# Side-chain swaps in a minibinder against a PglD N-terminal domain-containing protein

A loop arginine, offering both a positive charge and a long side chain to pack against, marks this site on a PglD N-terminal domain-containing protein from Rhodobacterales. Nearby lie an alanine-rich helix and a loop bearing aspartate.

Target sequence: MSPLPRIVCLGYSGNALEMFDHLSRVFRVAAFLDDNPDLAGHSFRDVPVLPMGALDQFDDAQVVVTFGSQRSIGVRAAAVARLGIARDRFATILHPAAHVSSQARIGTGTMIFPGAVVTHNARIGDHCMILPNSVVHHDVELDDHVLVGSNVTIAGHCRIGSGCYLGSASSFMNGVTVGPGSVIGMAANVILDVPAGSVMIGNPARPLSGA

Starting 74-residue minibinder: SSKFDFQLWLVLSYEDKLSDEQIALATIAAQLEDSGDDSDDEEEINELIDEFFDSLAKENPKAKEIIDEYKKKN

A model of the two together, with the target as the first chain:
Amino acid sequence: MSPLPRIVCLGYSGNALEMFDHLSRVFRVAAFLDDNPDLAGHSFRDVPVLPMGALDQFDDAQVVVTFGSQRSIGVRAAAVARLGIARDRFATILHPAAHVSSQARIGTGTMIFPGAVVTHNARIGDHCMILPNSVVHHDVELDDHVLVGSNVTIAGHCRIGSGCYLGSASSFMNGVTVGPGSVIGMAANVILDVPAGSVMIGNPARPLSGA
Amino acid sequence: SSKFDFQLWLVLSYEDKLSDEQIALATIAAQLEDSGDDSDDEEEINELIDEFFDSLAKENPKAKEIIDEYKKKN
């Protein structure tokens, strides 16, 4: 029996639990770290939920950022940066049921979920999540901390700025640029460039404020 | 700043209990902090953080206790 390397999940989240069976096949999951006071004393399959300060107990473990949602995406990059974790400690998690082209470039700490397809020359930054059955077409660029929902289609040559949230079932026309910090609503169909910090909804996608 | 770090901690700790307004305040503060520039930004960041503290404390008694304790020490 070969010892598996240790990993710590930053965040006790639904995304962490959805990936857990795969994580536990390739790592020893040592802890979930989460400061939510409602989680004190919790465990999942004998893996404890500990406060974020417990990170110091796991200096020899790899780390993956599993917290992050539409609600917290705007602060996620700052929160991770202020933990001071060396870049080489982060693990990139590619589910075996995902298809990732050998020509794609995937940043550290990124999680790619089952059924996702990442094709030729796609570039995905650090700490992204690509949720199930999403397609990242050729020559797409995702910057850091992009959270892609399920069943999202990002057509070729799109550029998605850092800290964007792409709601489930949204779609993006070829060559669209989405400015950083944008939120794209569920099922929105983006056909034009999106300014930074936008909230877009509908088909075709429009700014939520309408202003 | 230690005040900004405390706000981040609250967002992560209370994520599912925050209102959309509270999230927006924290998001704007994070965007201004990332731009990283001058004293005008620092004052605006602090105002956003204070509004966040007030809003959260009004709605969540446990968060209020933690915010009050932070303010005593700082």

All structures and binding effects here are model predictions, and experiments might show otherwise.

Initially, the binder's first helix spans target Asp35, Phe67 and the helical surface from Val75 to Arg82. The following loop and second helix meet target Arg71, and that helix continues past target Gly74 to Arg82. Each variant is made from, and compared with, the working design, meaning the best so far.

## Valine 11 to threonine, leucine 12 to phenylalanine

Swapping valine 11 to threonine and leucine 12 to phenylalanine loosens the predicted hold. The original first-helix residues rest against target Val75 and Phe67, respectively, whereas the variant cannot be placed reliably. Added polarity or bulk may disturb this nonpolar patch, and both swaps are dropped.

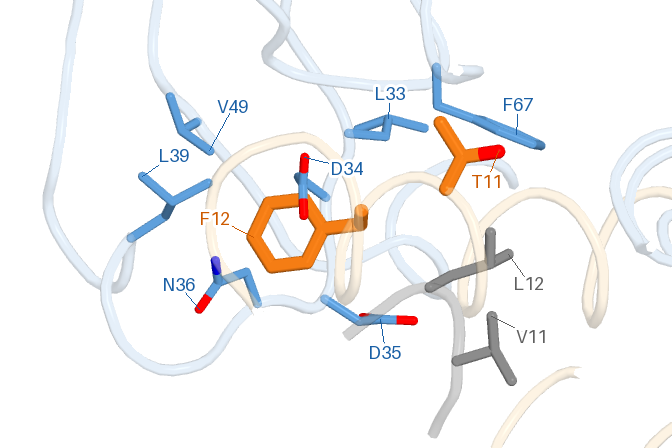
Valine 11 to threonine and leucine 12 to phenylalanine, overlaid on the earlier pose near target Asp35 and Phe67, with old side chains gray, new ones orange and target residues blue. Each close-up shows one of several predicted models, with close polar atoms joined by dashes; some don't hold up in repeat predictions, and the text doesn't count them.

## Aspartate 20 to serine

The binder is altered from aspartate 20 to serine, and its modelled grip stays about the same. This second-helix position loses its salt bridge to target Arg71, suggesting that the pair contributes little. Asp20 stays.

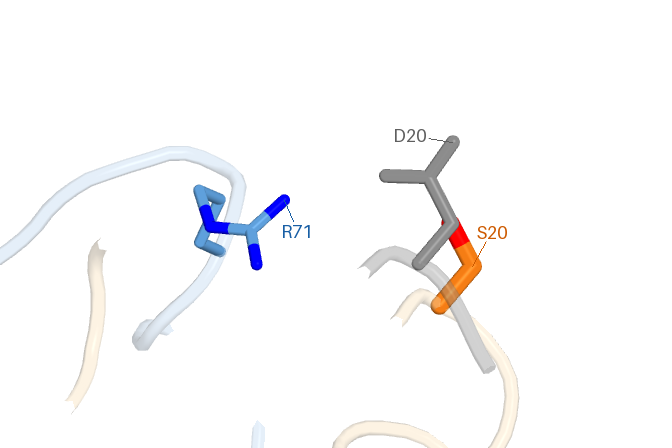
Aspartate 20 to serine, with target Arg71.

## Serine 13 to isoleucine, aspartate 34 to leucine

The variant bearing serine 13 to isoleucine and aspartate 34 to leucine is predicted to outperform the working design. Ile13 extends packing from target Asp35 to Asn36, and Leu34 covers target Ala77 and Ala78, where aspartate had no lasting contact. Either gain may outweigh the lost salt bridge between binder Lys17 and target Asp38. Both swaps are kept.

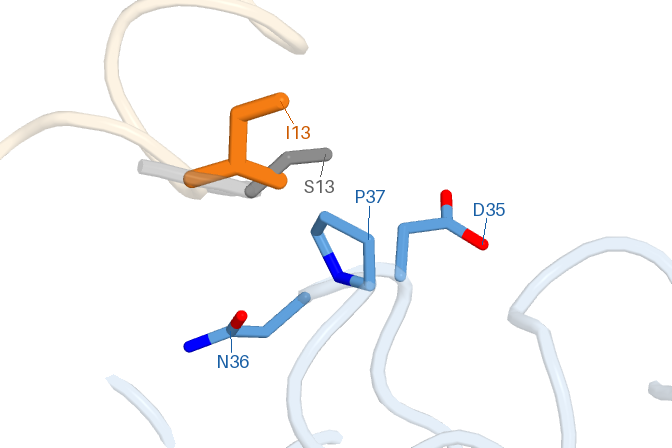
Serine 13 to isoleucine, with target Asp35, Asn36 and Pro37.

## Phenylalanine 4 to tyrosine, threonine 27 to asparagine

Swapping phenylalanine 4 to tyrosine and threonine 27 to asparagine is predicted to weaken binding greatly. Phe4 lies against target Ala78 and Arg82, and Thr27 against target Gly74. The variant has no dependable pose, perhaps because these close contacts tolerate extra polarity poorly, and is discarded.

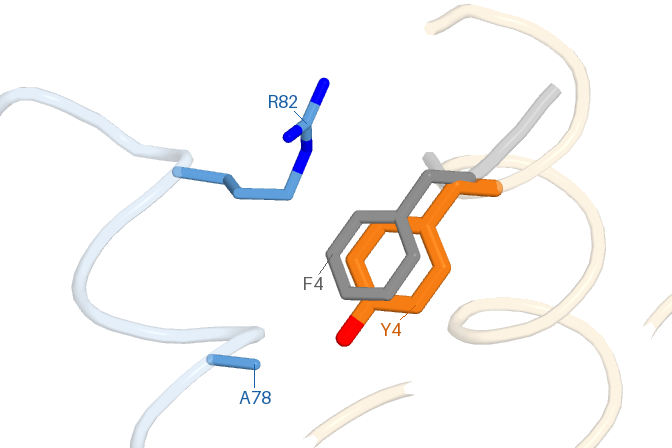
Phenylalanine 4 to tyrosine, with target Ala78 and Arg82.

## Tryptophan 9 to arginine

Changing tryptophan 9 to arginine makes the predicted hold tighter. From the first helix, tryptophan touches and hydrogen-bonds to target Asp35. Arginine preserves the packing and forms a salt bridge, probably a better match for the carboxylate. Arg9 is carried forward.

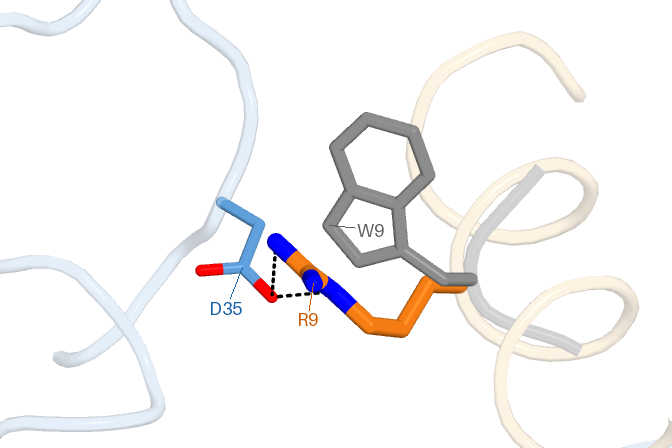
Tryptophan 9 to arginine, with target Asp35.

## Leucine 12 to methionine, leucine 18 to aspartate, aspartate 20 to glutamine

The binder takes leucine 12 to methionine, leucine 18 to aspartate and aspartate 20 to glutamine, and its computed grip loosens sharply. In the working design, Leu12 meets target Phe67, while the Leu18 backbone and Asp20 side chain engage target Arg71. No reliable pose emerges, and the swaps are dropped. Since serine is tolerated at 20, losing that salt bridge seems an insufficient explanation.

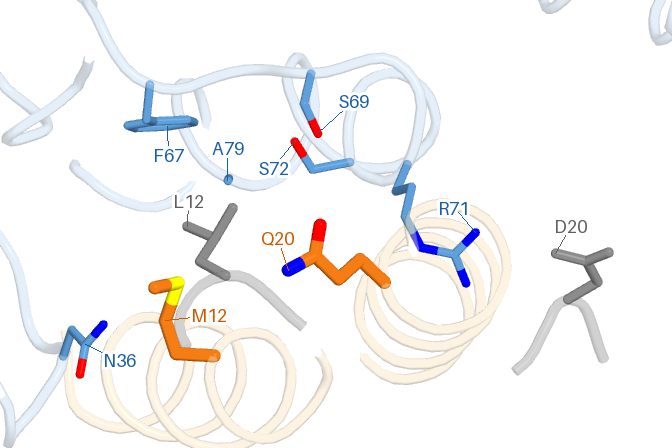
Leucine 12 to methionine and aspartate 20 to glutamine, overlaid on the earlier pose near target Phe67 and Arg71.

## Glutamate 15 to serine

The variant bearing glutamate 15 to serine is predicted to perform like the working design, which stays unchanged. This loop position loses hydrogen bonds to target Ser69 and Ser72 but retains its backbone hydrogen bond to target Arg71. The glutamate side chain appears dispensable.

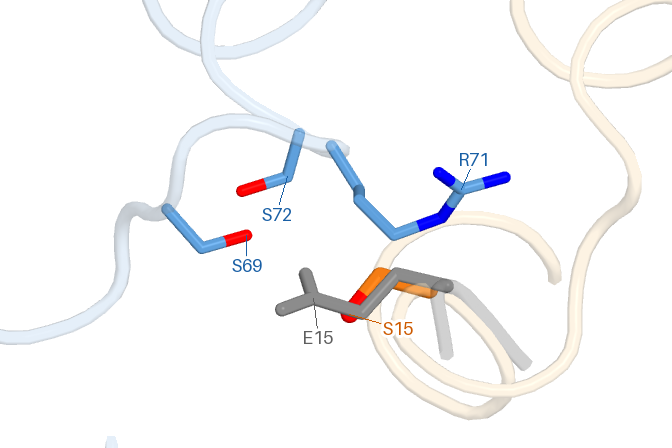
Glutamate 15 to serine, with target Ser69, Arg71 and Ser72.

## Threonine 27 to serine, leucine 34 to phenylalanine

Swapping threonine 27 to serine and leucine 34 to phenylalanine is predicted to weaken binding severely. The original second-helix residues cover target Gly74, Ala77 and Ala78, while the variant's placement is uncertain. Removing a methyl group or adding a rigid ring could spoil the fit between helices. Neither swap is kept.

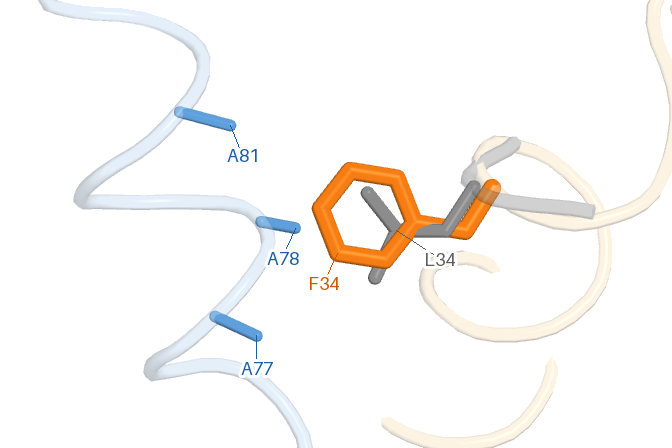
Leucine 34 to phenylalanine, with target Ala77, Ala78 and Ala81.

## Isoleucine 13 to tryptophan, isoleucine 23 to tyrosine

Changing isoleucine 13 to tryptophan and isoleucine 23 to tyrosine leaves the predicted hold far looser. Trp13 adds contact with target Pro37 and a hydrogen bond to Asn36. Tyr23 keeps the packing against target Arg71 and bonds to the backbone of target Gln70 and Gly74. However, binder Glu15 loses its backbone bond to Arg71, so the rings may displace the loop. The variant is set aside.

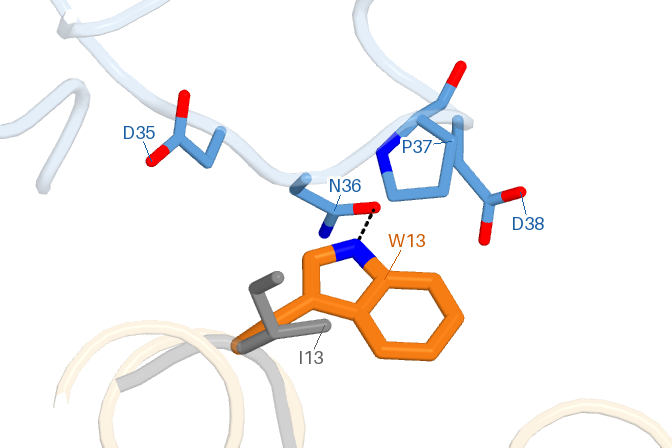
Isoleucine 13 to tryptophan, with target Asp35, Asn36 and Pro37.

## Isoleucine 13 to methionine, glutamate 15 to glutamine, alanine 26 to valine

The binder receives isoleucine 13 to methionine, glutamate 15 to glutamine and alanine 26 to valine, and its modelled grip is greatly loosened. Beforehand, Ile13 and Glu15 engage the target's loops, and Ala26 grazes target Val75. Valine might crowd the interface, but without a trustworthy pose the cause is unresolved. None is retained.

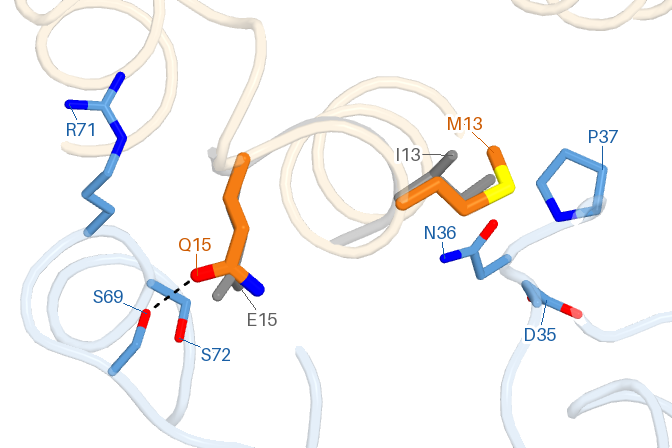
Isoleucine 13 to methionine and glutamate 15 to glutamine, with target Asp35, Asn36, Arg71 and Ser72.

## Leucine 8 to isoleucine, glutamate 15 to serine, aspartate 16 to asparagine, isoleucine 23 to leucine

The variant combining leucine 8 to isoleucine, glutamate 15 to serine, aspartate 16 to asparagine and isoleucine 23 to leucine is predicted to outperform the working design, and replaces it. Ile8 keeps target Val75 and Ala79 but releases Ala78 and Arg82. Ser15 trades contacts with the target serines for packing against target Arg71, keeping its backbone bond. Like their predecessors, Asn16 only brushes that arginine and Leu23 leans on it. A subtly better fit is plausible, though no single swap can be credited.

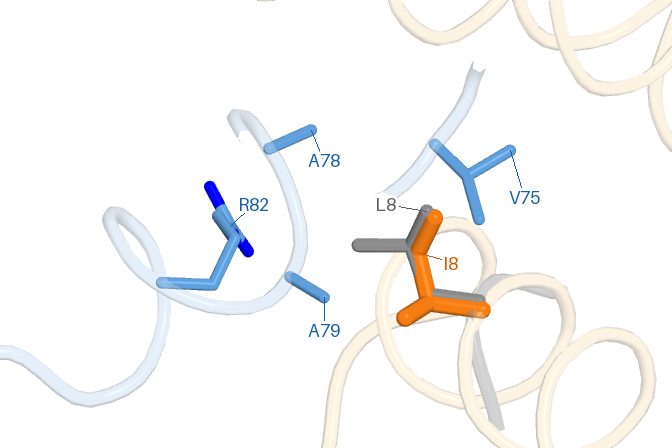
Leucine 8 to isoleucine, with target Val75, Ala78, Ala79 and Arg82.

## Leucine 18 to methionine, lysine 58 to arginine, alanine 63 to leucine

Swapping leucine 18 to methionine, lysine 58 to arginine and alanine 63 to leucine is predicted to strengthen binding. Met18 preserves the backbone bond to target Arg71, while positions 58 and 63, in the third and fourth helices, still lack stable target contacts. Binder Val11 newly reaches target Ser72, possibly through a small rearrangement. All three are kept.

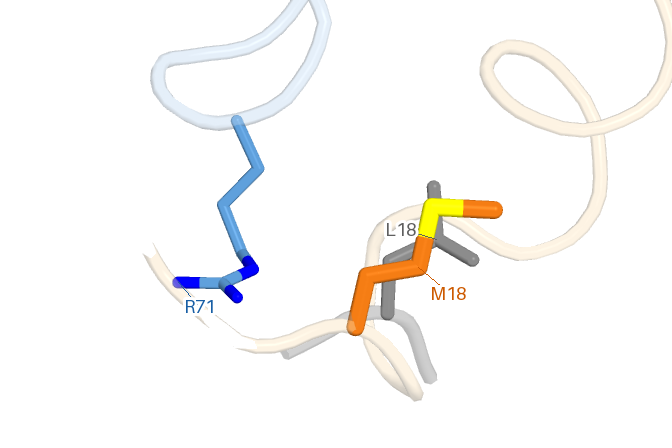
Leucine 18 to methionine, with target Arg71.

## Alanine 30 to serine

Changing alanine 30 to serine makes the computed hold much looser. Both residues sit against target Val75 from the second helix, so the likely cost is burying a hydroxyl beside a nonpolar side chain. Ala30 stays.

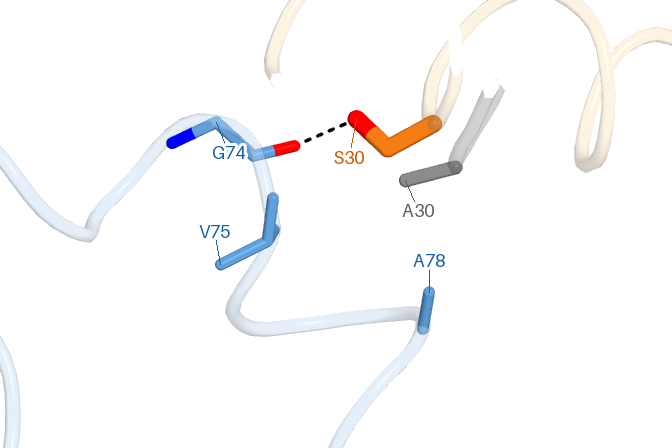
Alanine 30 to serine, with target Gly74, Val75 and Ala78.

## Tyrosine 70 to phenylalanine

The binder is altered from tyrosine 70 to phenylalanine, leaving its predicted grip essentially as it was. Neither ring consistently reaches the target from the fourth helix, and the swap is not adopted.

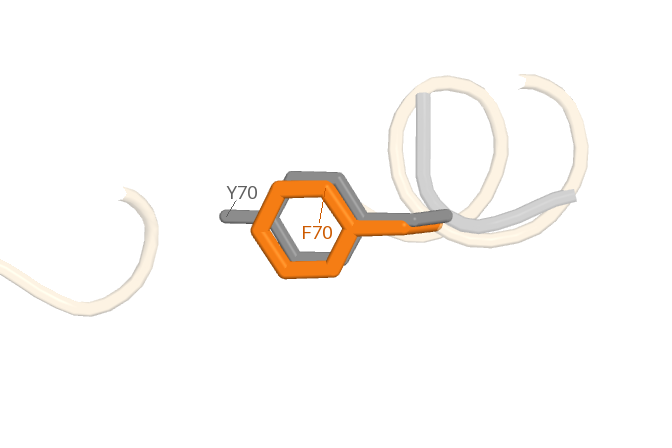
Tyrosine 70 to phenylalanine, with no target residue close enough to draw.

## Lysine 17 to glutamate, glutamate 42 to lysine

The variant bearing lysine 17 to glutamate and glutamate 42 to lysine is predicted to outperform the working design, and both swaps are kept. Neither the loop position nor the third-helix position steadily touches the target before or after, so contacts do not explain the gain.

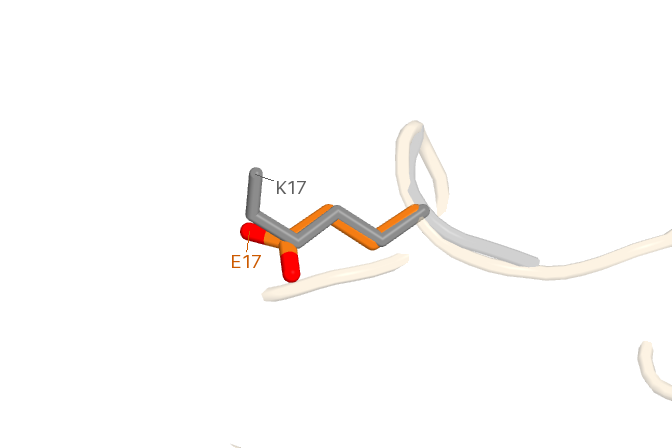
Lysine 17 to glutamate, with no target residue close enough to draw.

## Alanine 30 to serine, proline 61 to glutamate, lysine 71 to arginine

Swapping binder alanine 30 to serine, proline 61 to glutamate and lysine 71 to arginine is predicted to weaken binding greatly. Ser30 still meets target Val75 and now hydrogen-bonds to the Gly74 backbone, while the other two positions remain off the interface. Binder Lys62 and Ile66 gain packing with target Pro37, as does binder Asp5 with target Arg82, but binder Val11 leaves target Ser72. Given its effect alone, Ser30 is the likeliest cause. The variant is discarded.

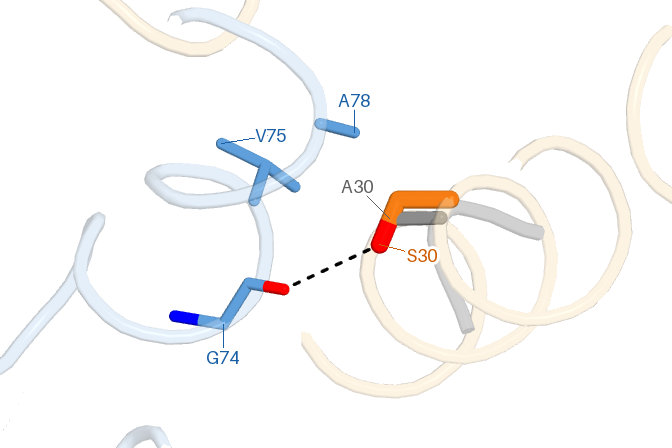
Alanine 30 to serine, beside target Gly74, Val75 and Ala78.

## Aspartate 37 to serine, glutamate 65 to alanine

Changing aspartate 37 to serine and glutamate 65 to alanine leaves the predicted hold about the same. These loop and fourth-helix positions make no persistent target contact with or without their charges. Neither swap is kept.

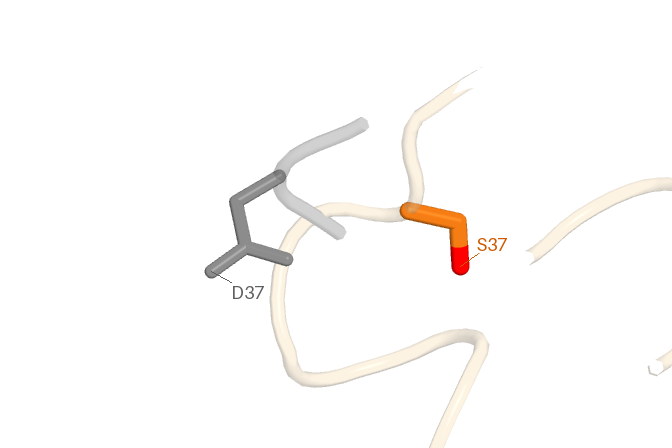
Aspartate 37 to serine, with no target residue close enough to draw.

## The accumulated swaps

The best design overall is the working design reached with lysine 17 to glutamate and glutamate 42 to lysine. It also carries Ile8, Arg9, Ile13, Ser15, Asn16, Met18, Leu23, Leu34, Arg58 and Leu63, and is predicted to bind far better than the start.

Final sequence: SSKFDFQIRLVLIYSNEMSDEQLALATIAAQLELSGDDSDDKEEINELIDEFFDSLARENPKLKEIIDEYKKKN

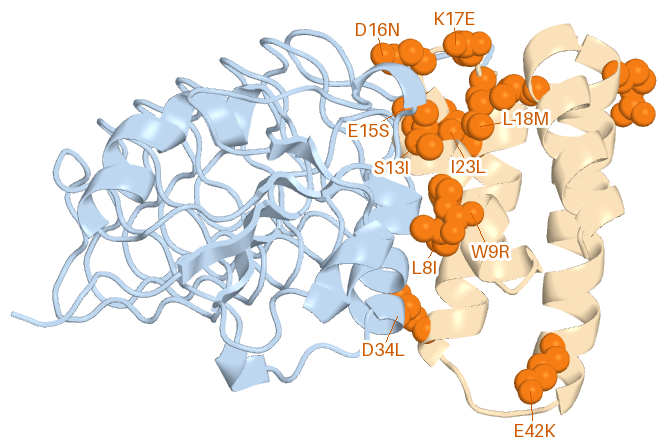
The final complex, with the target pale blue, the binder pale orange and side chains that differ from the start as orange spheres.

## What the predictions favor

The predictions favor closely fitted, mostly nonpolar side chains against the target helix: binder Phe4, Ile8, Val11, Thr27, Ala30 and Leu34. Binder Leu12 and Ile13 extend this surface to target Phe67 and the Asp35 loop. Binder Arg9 complements target Asp35, while binder Asp5 and Glu33, neither varied here, pair with target Arg82. Target Arg71 is held by backbone bonds from binder positions 15 and 18 and packing from Leu23, and its salt bridge with binder Asp20 appears optional.

The clearest thing to avoid is serine at binder position 30, where a small nonpolar residue is favored. Aromatic rings at 12, 13, 23 and 34, added polarity at 4 and 11, and replacements for Thr27 also warrant caution, although each is disfavored only in combination with other swaps.